Mutations in a nanobody against a bacterial thioredoxin family protein

Target, a bacterial thioredoxin family protein: MRLPFKVLAIIVMLTSTARAELPAATATAVNQALSSGKPTLIDFGLRTCPVCKKMAPYLESLSNEYQGRANILFIDVRADQTTAQKFRVQMLPTQIFINPQGKEIQRHTGFMDKENIVKGLKSAGLK

Starting binder, a 122-residue nanobody (VHH): QVQLQESGGGLVQAGGSLRLSCAVSGSNYIANEMGWYRQAPGKQREFVASILDDDDTYYRDSVKGRFTISRDNAKNTVYLQMNSLKPEDTAVYYCNAFFYSPDQDQLLPAYWGQGTQVTVSS

The predicted pose of the binder on its target:
Amino acid sequence: MRLPFKVLAIIVMLTSTARAELPAATATAVNQALSSGKPTLIDFGLRTCPVCKKMAPYLESLSNEYQGRANILFIDVRADQTTAQKFRVQMLPTQIFINPQGKEIQRHTGFMDKENIVKGLKSAGLK
Amino acid sequence: QVQLQESGGGLVQAGGSLRLSCAVSGSNYIANEMGWYRQAPGKQREFVASILDDDDTYYRDSVKGRFTISRDNAKNTVYLQMNSLKPEDTAVYYCNAFFYSPDQDQLLPAYWGQGTQVTVSS
């Protein structure tokens, strides 16, 4: 008649590496951010750069905190040399702060801590 | 002052092998990262492989398993061993180097070589 079947509970243990880093943005995501009416930070770097590694958790944390209020993007210059050239980026890391109208208001090279990143975003129109 | 010189390019049949070299002169420091990039006519320059000062390596997906990057610190030289070459690998290959500046706590702009032509015939 009907065969008994066993419900196999497959417990998939996903071992995720805890990554405190943003995914690399596309050129499309940059264009969308610049037309979003929100302040934007673009961080240009390499995942392998020591300073970039120090900043990665700050950028990830602030992106989560200011979701919906600011755009925080990471451009991997190894993968996207074209966008780095458009913004005339040479030294890494470079942070570019852009206002809601899509205009660059300042840029910085080297390390930035959370406090200075937030100051830069406020200067770019973060409320 | 810092100069990068590529060598080892040439014409090879599909399925063949080439070994590229990139010698660094004008610096006593080991680069934080050295890499190979390539540019085919009418295309954007693309990443191929890189090696860090701790010997970690990174590869473009399309070359994984076929290409191997390595370095010889005594000669201040990086190599790209290219096996199982395909016509799609035809390009000018450039090496580059990023140097870390402790005083500025940043990577300086990359130094680039002049490039070496690799041509893979079918």
């Amino acid at each position: 008649m009907r065969l008994p079947f066993k419900v196999l509970a497959i417990i998939v243990m996903l071992t995720s590496t805890a990554r405190a880093e943003l995914p690399a943005a596309t050129a499309t995501a940059v264009n969308q951010a610049l037309s979003s009416g929100k302040p934007t930070l673009i961080d240009f770097g390499l995942r392998t750069c020591p300073v970039c590694k120090k900043m990665a958790p700050y950028l990830e944390s602030l992106s989560n905190e200011y979701q919906g209020r600011a755009n925080i993007l990471f451009i991997d210059v190894r993968a996207d040399q074209t966008t780095a050239q458009k913004f005339r980026v040479q030294m890494l890391p470079t942070q570019i702060f852009i206002n809601p109208q899509g205009k660059e208001i300042q840029r910085h090279t080297g390390f930035m801590d959370k406090e200075n990143i937030v100051k830069g975003l406020k200067s770019a129109g973060l409320k | 002052q810092v100069q990068l010189q590529e060598s080892g390019g040439g014409l090879v049949q599909a399925g063949g092998s080439l070994r590229l070299s990139c010698a660094v002169s004008g610096s006593n420091y080991i680069a934080n990262e050295m890499g190979w990039y390539r540019q085919a006519p009418g295309k954007q320059r693309e990443f191929v492989a890189s090696i860090l000062d701790d010997d970690d390596t990174y590869y473009r997906d399309s070359v994984k398993g076929r290409f191997t990057i390595s370095r010889d610190n005594a000669k201040n030289t990086v190599y790209l061993q290219m096996n199982s070459l395909k016509p799609e690998d035809t390009a000018v290959y450039y090496c580059n180097a990023f140097f870390y500046s402790p005083d500025q706590d940043q990577l300086l702009p990359a130094y680039w070589g002049q490039g070496t032509q690799v041509t893979v015939s079918s």

Residues are numbered sequentially along each chain, not by an antibody scheme. The site on the target took in loop residues L46, T48, C49, R78, Q90, M91, L92, G110 and F111, helix residues P50, V51, K54, Q81, T82 and Q85, and strand residue T109. The starting binder met T48 and R78 with CDR1, CDR2 and nearby framework, met Q81 and T82 with framework alone, and laid CDR3 across L46, C49 and Q90 to L92.

All structures and outcomes here were computed, not measured, and real binding may differ. Each variant was made from the best design so far, called the reference, and compared with it.

Variant 1. Under E33W, the predicted affinity of the binder moved sharply downward. In CDR1, E33 had formed a hydrogen bond with target T48 and a salt bridge with target R78. With tryptophan there, the complex could not be modelled reliably. A bulky, neutral ring cannot balance the arginine's charge, which probably accounted for much of the loss.

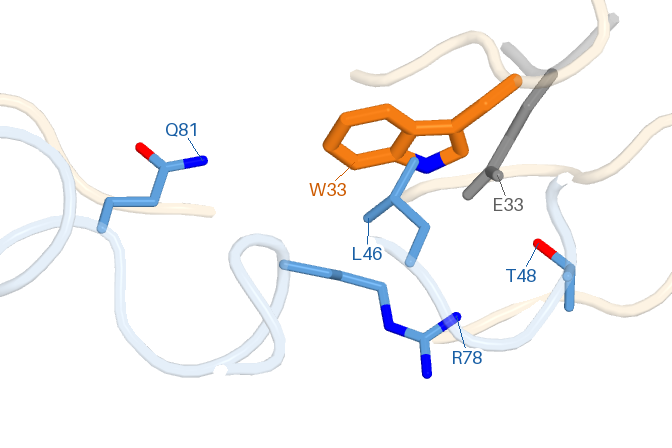
E33W near target L46, T48, R78 and Q81, with the old side chain in gray, the new one in orange and target residues in blue. Throughout, dashed lines are the polar contacts of just the one model drawn; the discussion ignores those that don't recur across predictions.

Variant 2. With Y58S+P102L+Q106D, the modelled association with the target seemed to deteriorate badly, and no dependable pose emerged. Y58 in CDR2 had rested against target T48. In CDR3, Q106 had packed against target M91 and hydrogen-bonded to target T109, while P102 had no consistent contact. Shortening residues 58 and 106 and removing a loop proline could each have mattered, but their effects could not be separated.

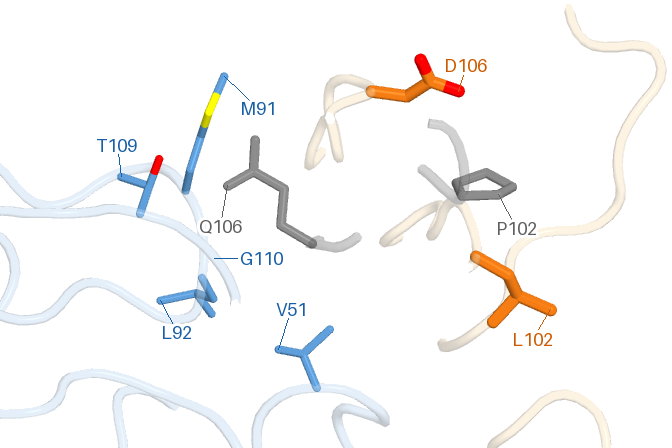
Q106D and P102L, overlaid on the earlier pose, with target V51, M91, L92, T109 and G110.

Variant 3. With Y100W, the prediction was that the binder might well bind far less avidly. Y100 in CDR3 had only grazed target P50 and V51, yet the variant had no trustworthy placement. Such light contacts did not explain the result, although the larger ring may have crowded the loop.

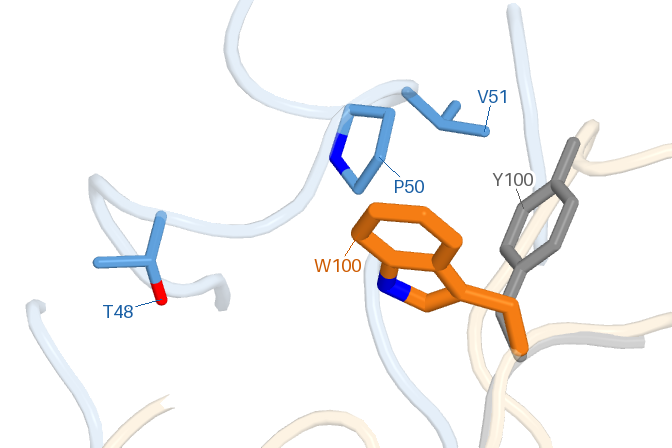
Y100W beside target T48, P50 and V51.

Variant 4. L107P was expected to weaken the complex greatly. L107 in CDR3 had packed against target C49 and L92, and its backbone had hydrogen-bonded to that of L92. The position of the proline variant was uncertain. Proline has neither leucine's reach nor a backbone NH, so on its own it probably could not sustain this arrangement of the loop.

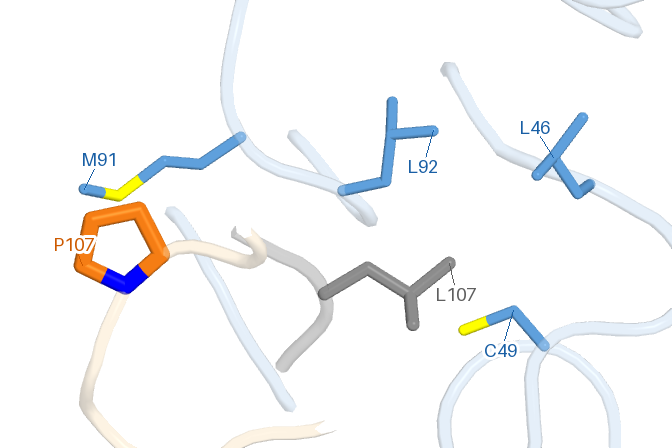
L107P, overlaid on the earlier pose, with target L46, C49, M91 and L92.

Variant 5. D105L, assessed against the target, gave a large loss in predicted affinity. D105 in CDR3 had formed a salt bridge with target K54. Leucine has no charge to offer the lysine, and the model no longer settled on a pose, suggesting that this ion pair helped to hold the loop in place.

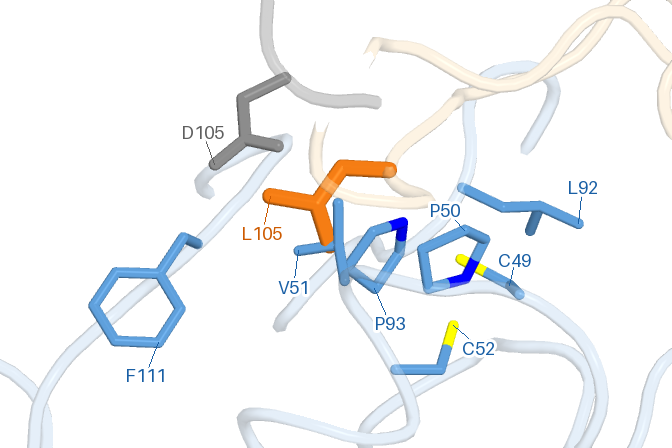
D105L, overlaid on the earlier pose, with target C49, P50, V51, C52, L92, P93 and F111.

Variant 6. The L107Q mutant was predicted to bind much less avidly than the reference. Glutamine kept the backbone NH but put a polar amide where leucine had met the nonpolar target residues C49 and L92. No reliable complex resulted. In this arrangement of CDR3, the side chain apparently mattered as well as the backbone.

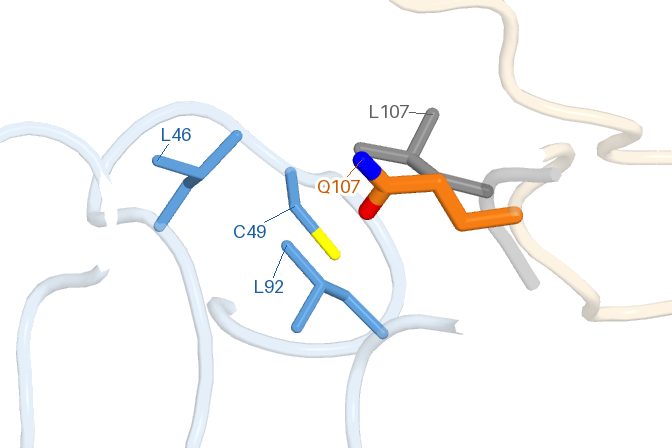
L107Q beside target L46, C49 and L92.

Variant 7. Under L52I+F98L+P109Y, the computed affinity fell steeply, and the binder's placement became doubtful. L52 in CDR2 had lain against target T48. In CDR3, F98 had covered target L46 and L92, and P109 had sat on target Q90 and M91. Altering all these packing residues together may have spoiled the fit, but no single mutation could be blamed.

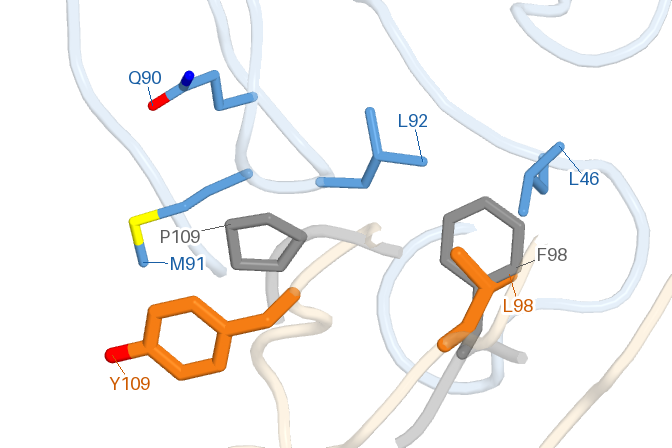
P109Y and F98L with target L46, Q90, M91 and L92.

Variant 8. With L107I, the predicted association seemed to deteriorate, though less severely than with proline or glutamine. Again there was no dependable pose. Isoleucine kept leucine's nonpolar character but branches closer to the backbone, so the fit against target C49 and L92 probably depended on shape too. The starting design remained the reference.

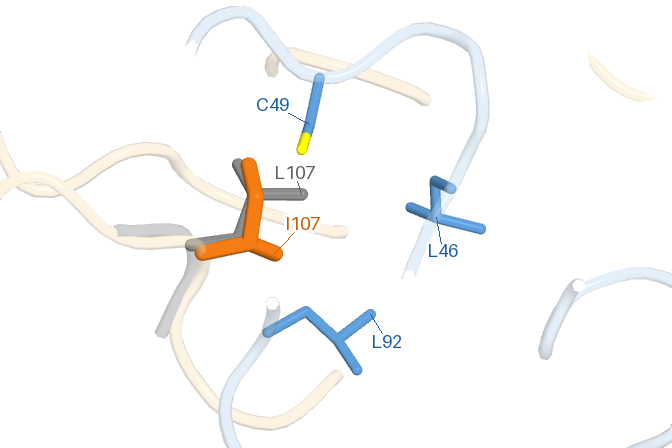
L107I beside target L46, C49 and L92.

Variant 9. With Q106D+L107P+A110I, the model suggested that the binder might well bind far more avidly. Binder residue 106 gave up its contacts with target M91 and T109, and as aspartate only brushed target V51 and G110. P107 left the leucine's place by target C49 and L92 and packed against target M91, T109 and G110. Binder I110, where alanine had made no regular contact, packed against target Q90 and L92 and formed a backbone hydrogen bond with Q90. Binder Y100 also gained a hydrogen bond to the backbone of target T48, although binder R45 lost its backbone bond to target Q81.

CDR3 appeared to have shifted along the target, with isoleucine covering nonpolar surface beyond alanine's reach and proline finding a place that suited its ring. That would explain why L107P fared so differently alone. A110I was never tested by itself, so the credit belonged to the combination. This variant became the reference.

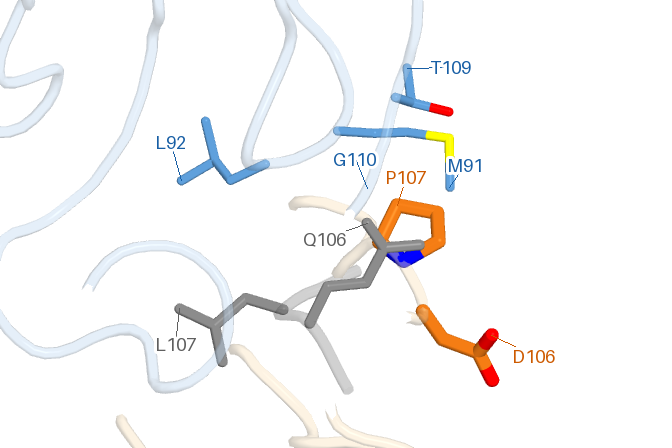
L107P and Q106D with target M91, L92, T109 and G110, the old binder overlaid on the new pose.

Variant 10. Y100F+D106S+P107D was expected to weaken the complex considerably. F100 packed against target L46, T48, C49 and P50 but lost the hydrogen bond to the T48 backbone. S106, like the aspartate, made only glancing contact. D107 still packed against target M91 and T109, and added hydrogen bonds to T109 and the G110 backbone, while binder Q44 lost its bond to target T82. The new contacts may not have made up for the missing hydroxyl, a looser loop or a charge beside methionine, but these causes were not isolated.

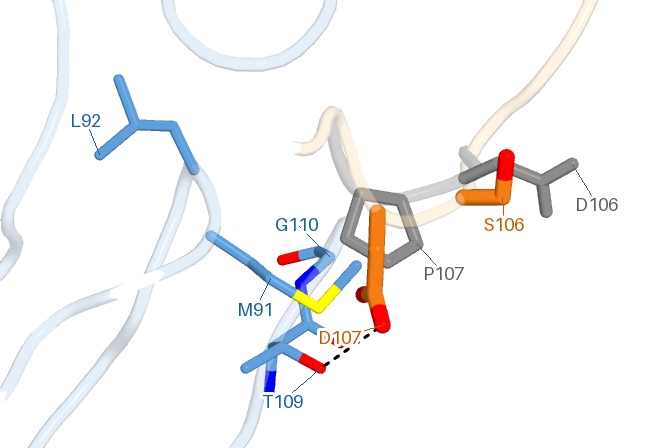
P107D and D106S with target M91, L92, T109 and G110.

Variant 11. D105M gave a loss in predicted affinity. In the reference, D105 paired with target K54, packed against target F111 and made a backbone hydrogen bond with F111. Methionine kept only the packing, and binder Q104 came to rest on K54. As with D105L, a nonpolar side chain seemed a poor substitute for the lysine's acidic partner.

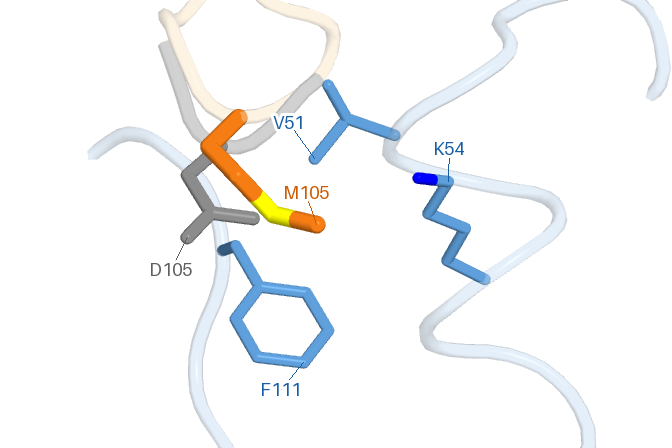
D105M beside target V51, K54 and F111.

Variant 12. The Y100D mutant was predicted to bind far less avidly than the reference. Aspartate still touched target P50 but lost the hydrogen bond to the target T48 backbone, and binder Q44 again lost its bond to target T82. Tyrosine probably suited this spot by combining a ring of moderate size, which can lie on proline, with a hydroxyl at its tip. None of the replacements tried offered both.

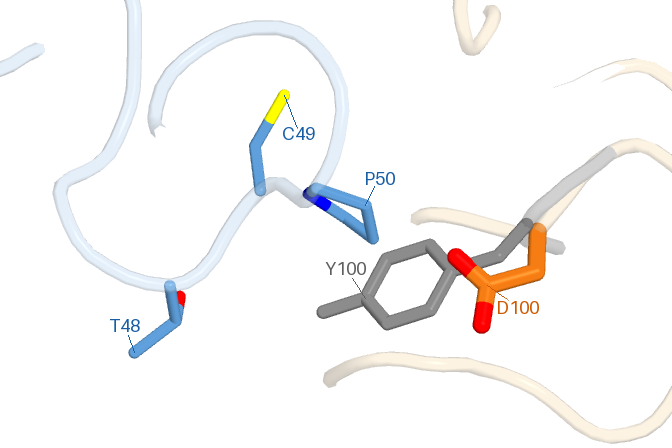
Y100D beside target T48, C49 and P50.

Variant 13. Under D106Y, the modelled affinity moved downward. Aspartate had lightly touched target V51 and G110, and tyrosine only skimmed V51, while binder Y100 gained contacts with target T48. The contacts did not account for the decline. Aspartate may have favored the local turn of the loop.

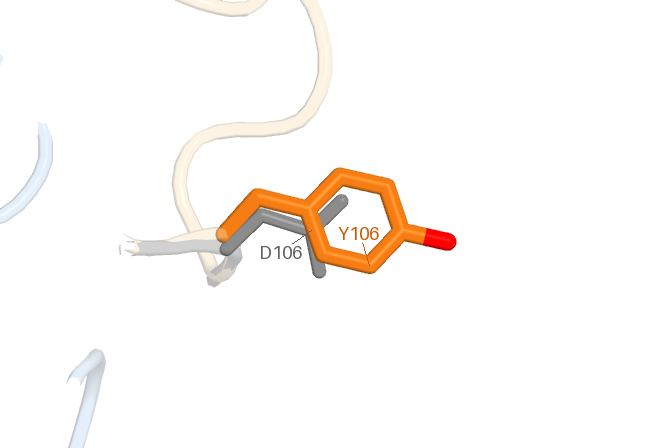
D106Y, with no target residue close enough to be drawn.

Variant 14. With F98L, the computed association seemed to improve. Phenylalanine had packed against target L46 and L92, whereas leucine kept only L92 in this model. At target Q81, binder R45 exchanged packing for a hydrogen bond and binder W112 lost contact. A smaller nonpolar residue may have let the shifted CDR3 sit more comfortably, though the contacts gave no clear reason. F98L, earlier part of variant 7, was carried into the reference.

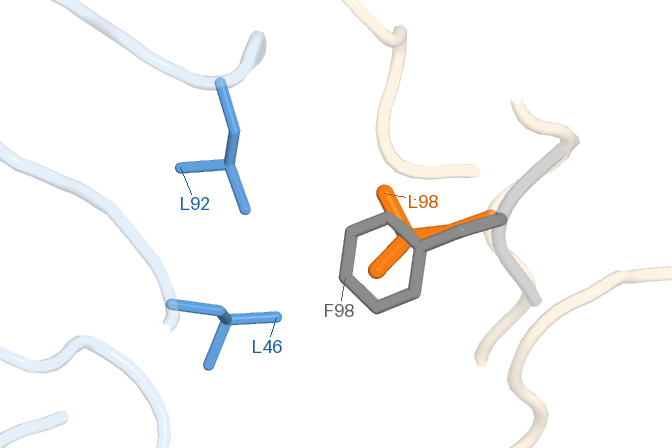
F98L beside target L46 and L92.

Variant 15. With Y58S, the prediction was that the binder might well bind more avidly. By this stage Y58 only brushed target T48 and R78, and serine kept just a faint contact with R78. Binder W112 regained its packing on target Q81, and binder L98 lost contact with target L92. The ring appeared dispensable in this pose, although why its removal helped was unclear. Y58S, earlier part of variant 2, joined the reference.

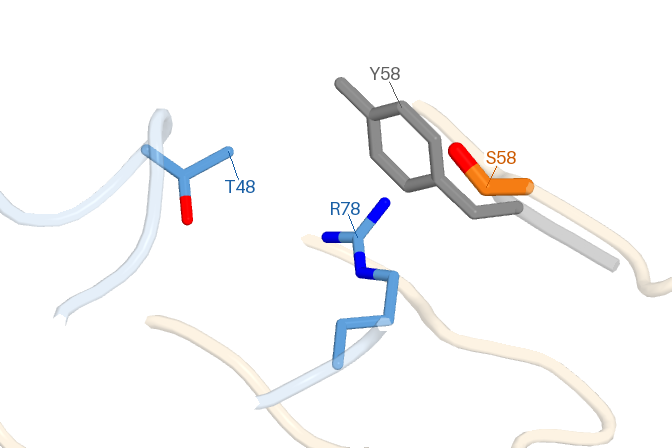
Y58S beside target T48 and R78.

Variant 16. N32H was expected to leave the strength of the complex about unchanged. N32 in CDR1 had made no lasting contact, whereas histidine hydrogen-bonded to the backbone of target T48 and packed against T48 and P50. Binder L98 regained target L92, but binder Y100 lost its own T48 bond and P50 packing. One polar ring seemed to have taken over from another with no net benefit, and the mutation was not kept.

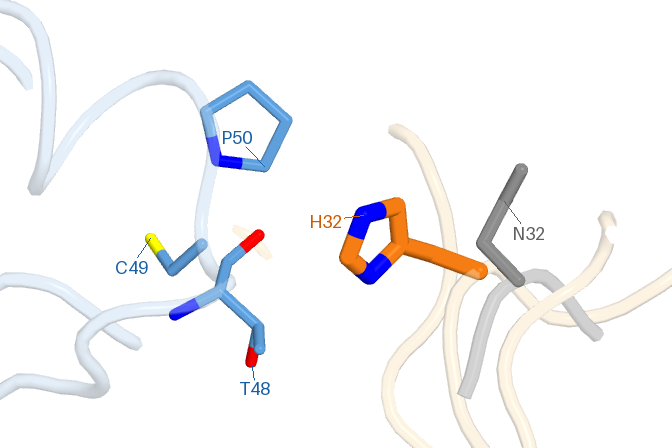
N32H beside target T48, C49 and P50.

Variant 17. D56R gave essentially no change in predicted affinity. Neither aspartate nor arginine at this CDR2 position contacted the target consistently, which was probably why the charge reversal was tolerated. The reference stayed as it was.

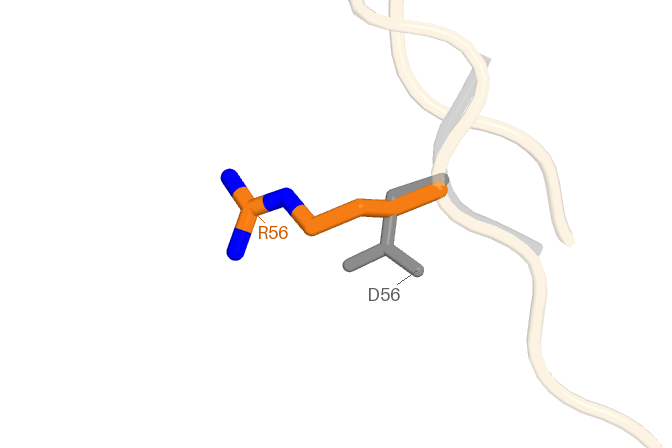
D56R, with no target residue near enough to be shown.

The best design overall was variant 15, carrying Y58S+F98L+Q106D+L107P+A110I. It was predicted to bind far better than the starting nanobody, and its interface was modelled with confidence.

Final binder: QVQLQESGGGLVQAGGSLRLSCAVSGSNYIANEMGWYRQAPGKQREFVASILDDDDTSYRDSVKGRFTISRDNAKNTVYLQMNSLKPEDTAVYYCNALFYSPDQDDPLPIYWGQGTQVTVSS

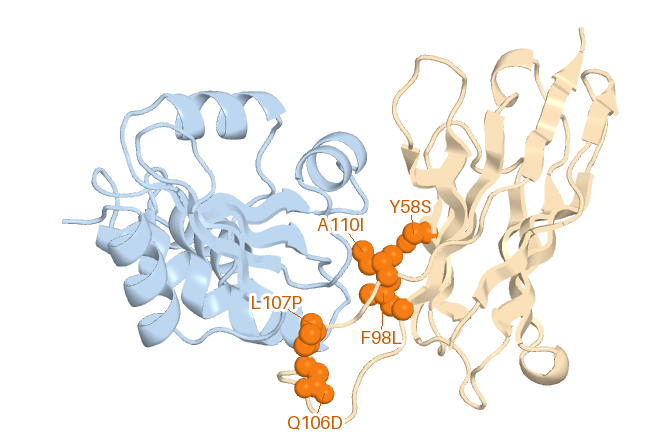
The whole final complex, with the target in pale blue, the binder in pale orange and side chains that differ from the start as orange spheres.

For this target, the predictions favored acidic partners for its basic residues: binder E33 at target R78, and binder D105 at target K54. They also favored a ring able to hydrogen-bond to the target T48 backbone while lying on P50, supplied by binder Y100.

Across target Q90 to L92, the preferred CDR3 combined compact nonpolar side chains with backbone hydrogen bonds. Binder P107 lay on target M91, T109 and G110, binder P109 on M91, and binder I110 on Q90 and L92. Binder L108 packed against target V51 and held the backbone bond to L92 that L107 had first made. Leucine was preferred to phenylalanine at binder position 98, where it finally rested on target L46. Serine was enough at 58, and aspartate did better than tyrosine at 106. Framework residues Y37, Q44, R45, F47 and W112 completed the interface at target R78, Q81 and T82, but were not varied.

The predictions argued against nonpolar replacements for the salt-bridging acids, against exchanging Y100 for tryptophan or aspartate, and against changing L107 alone in the starting loop. Proline at that position was favored only together with Q106D and A110I.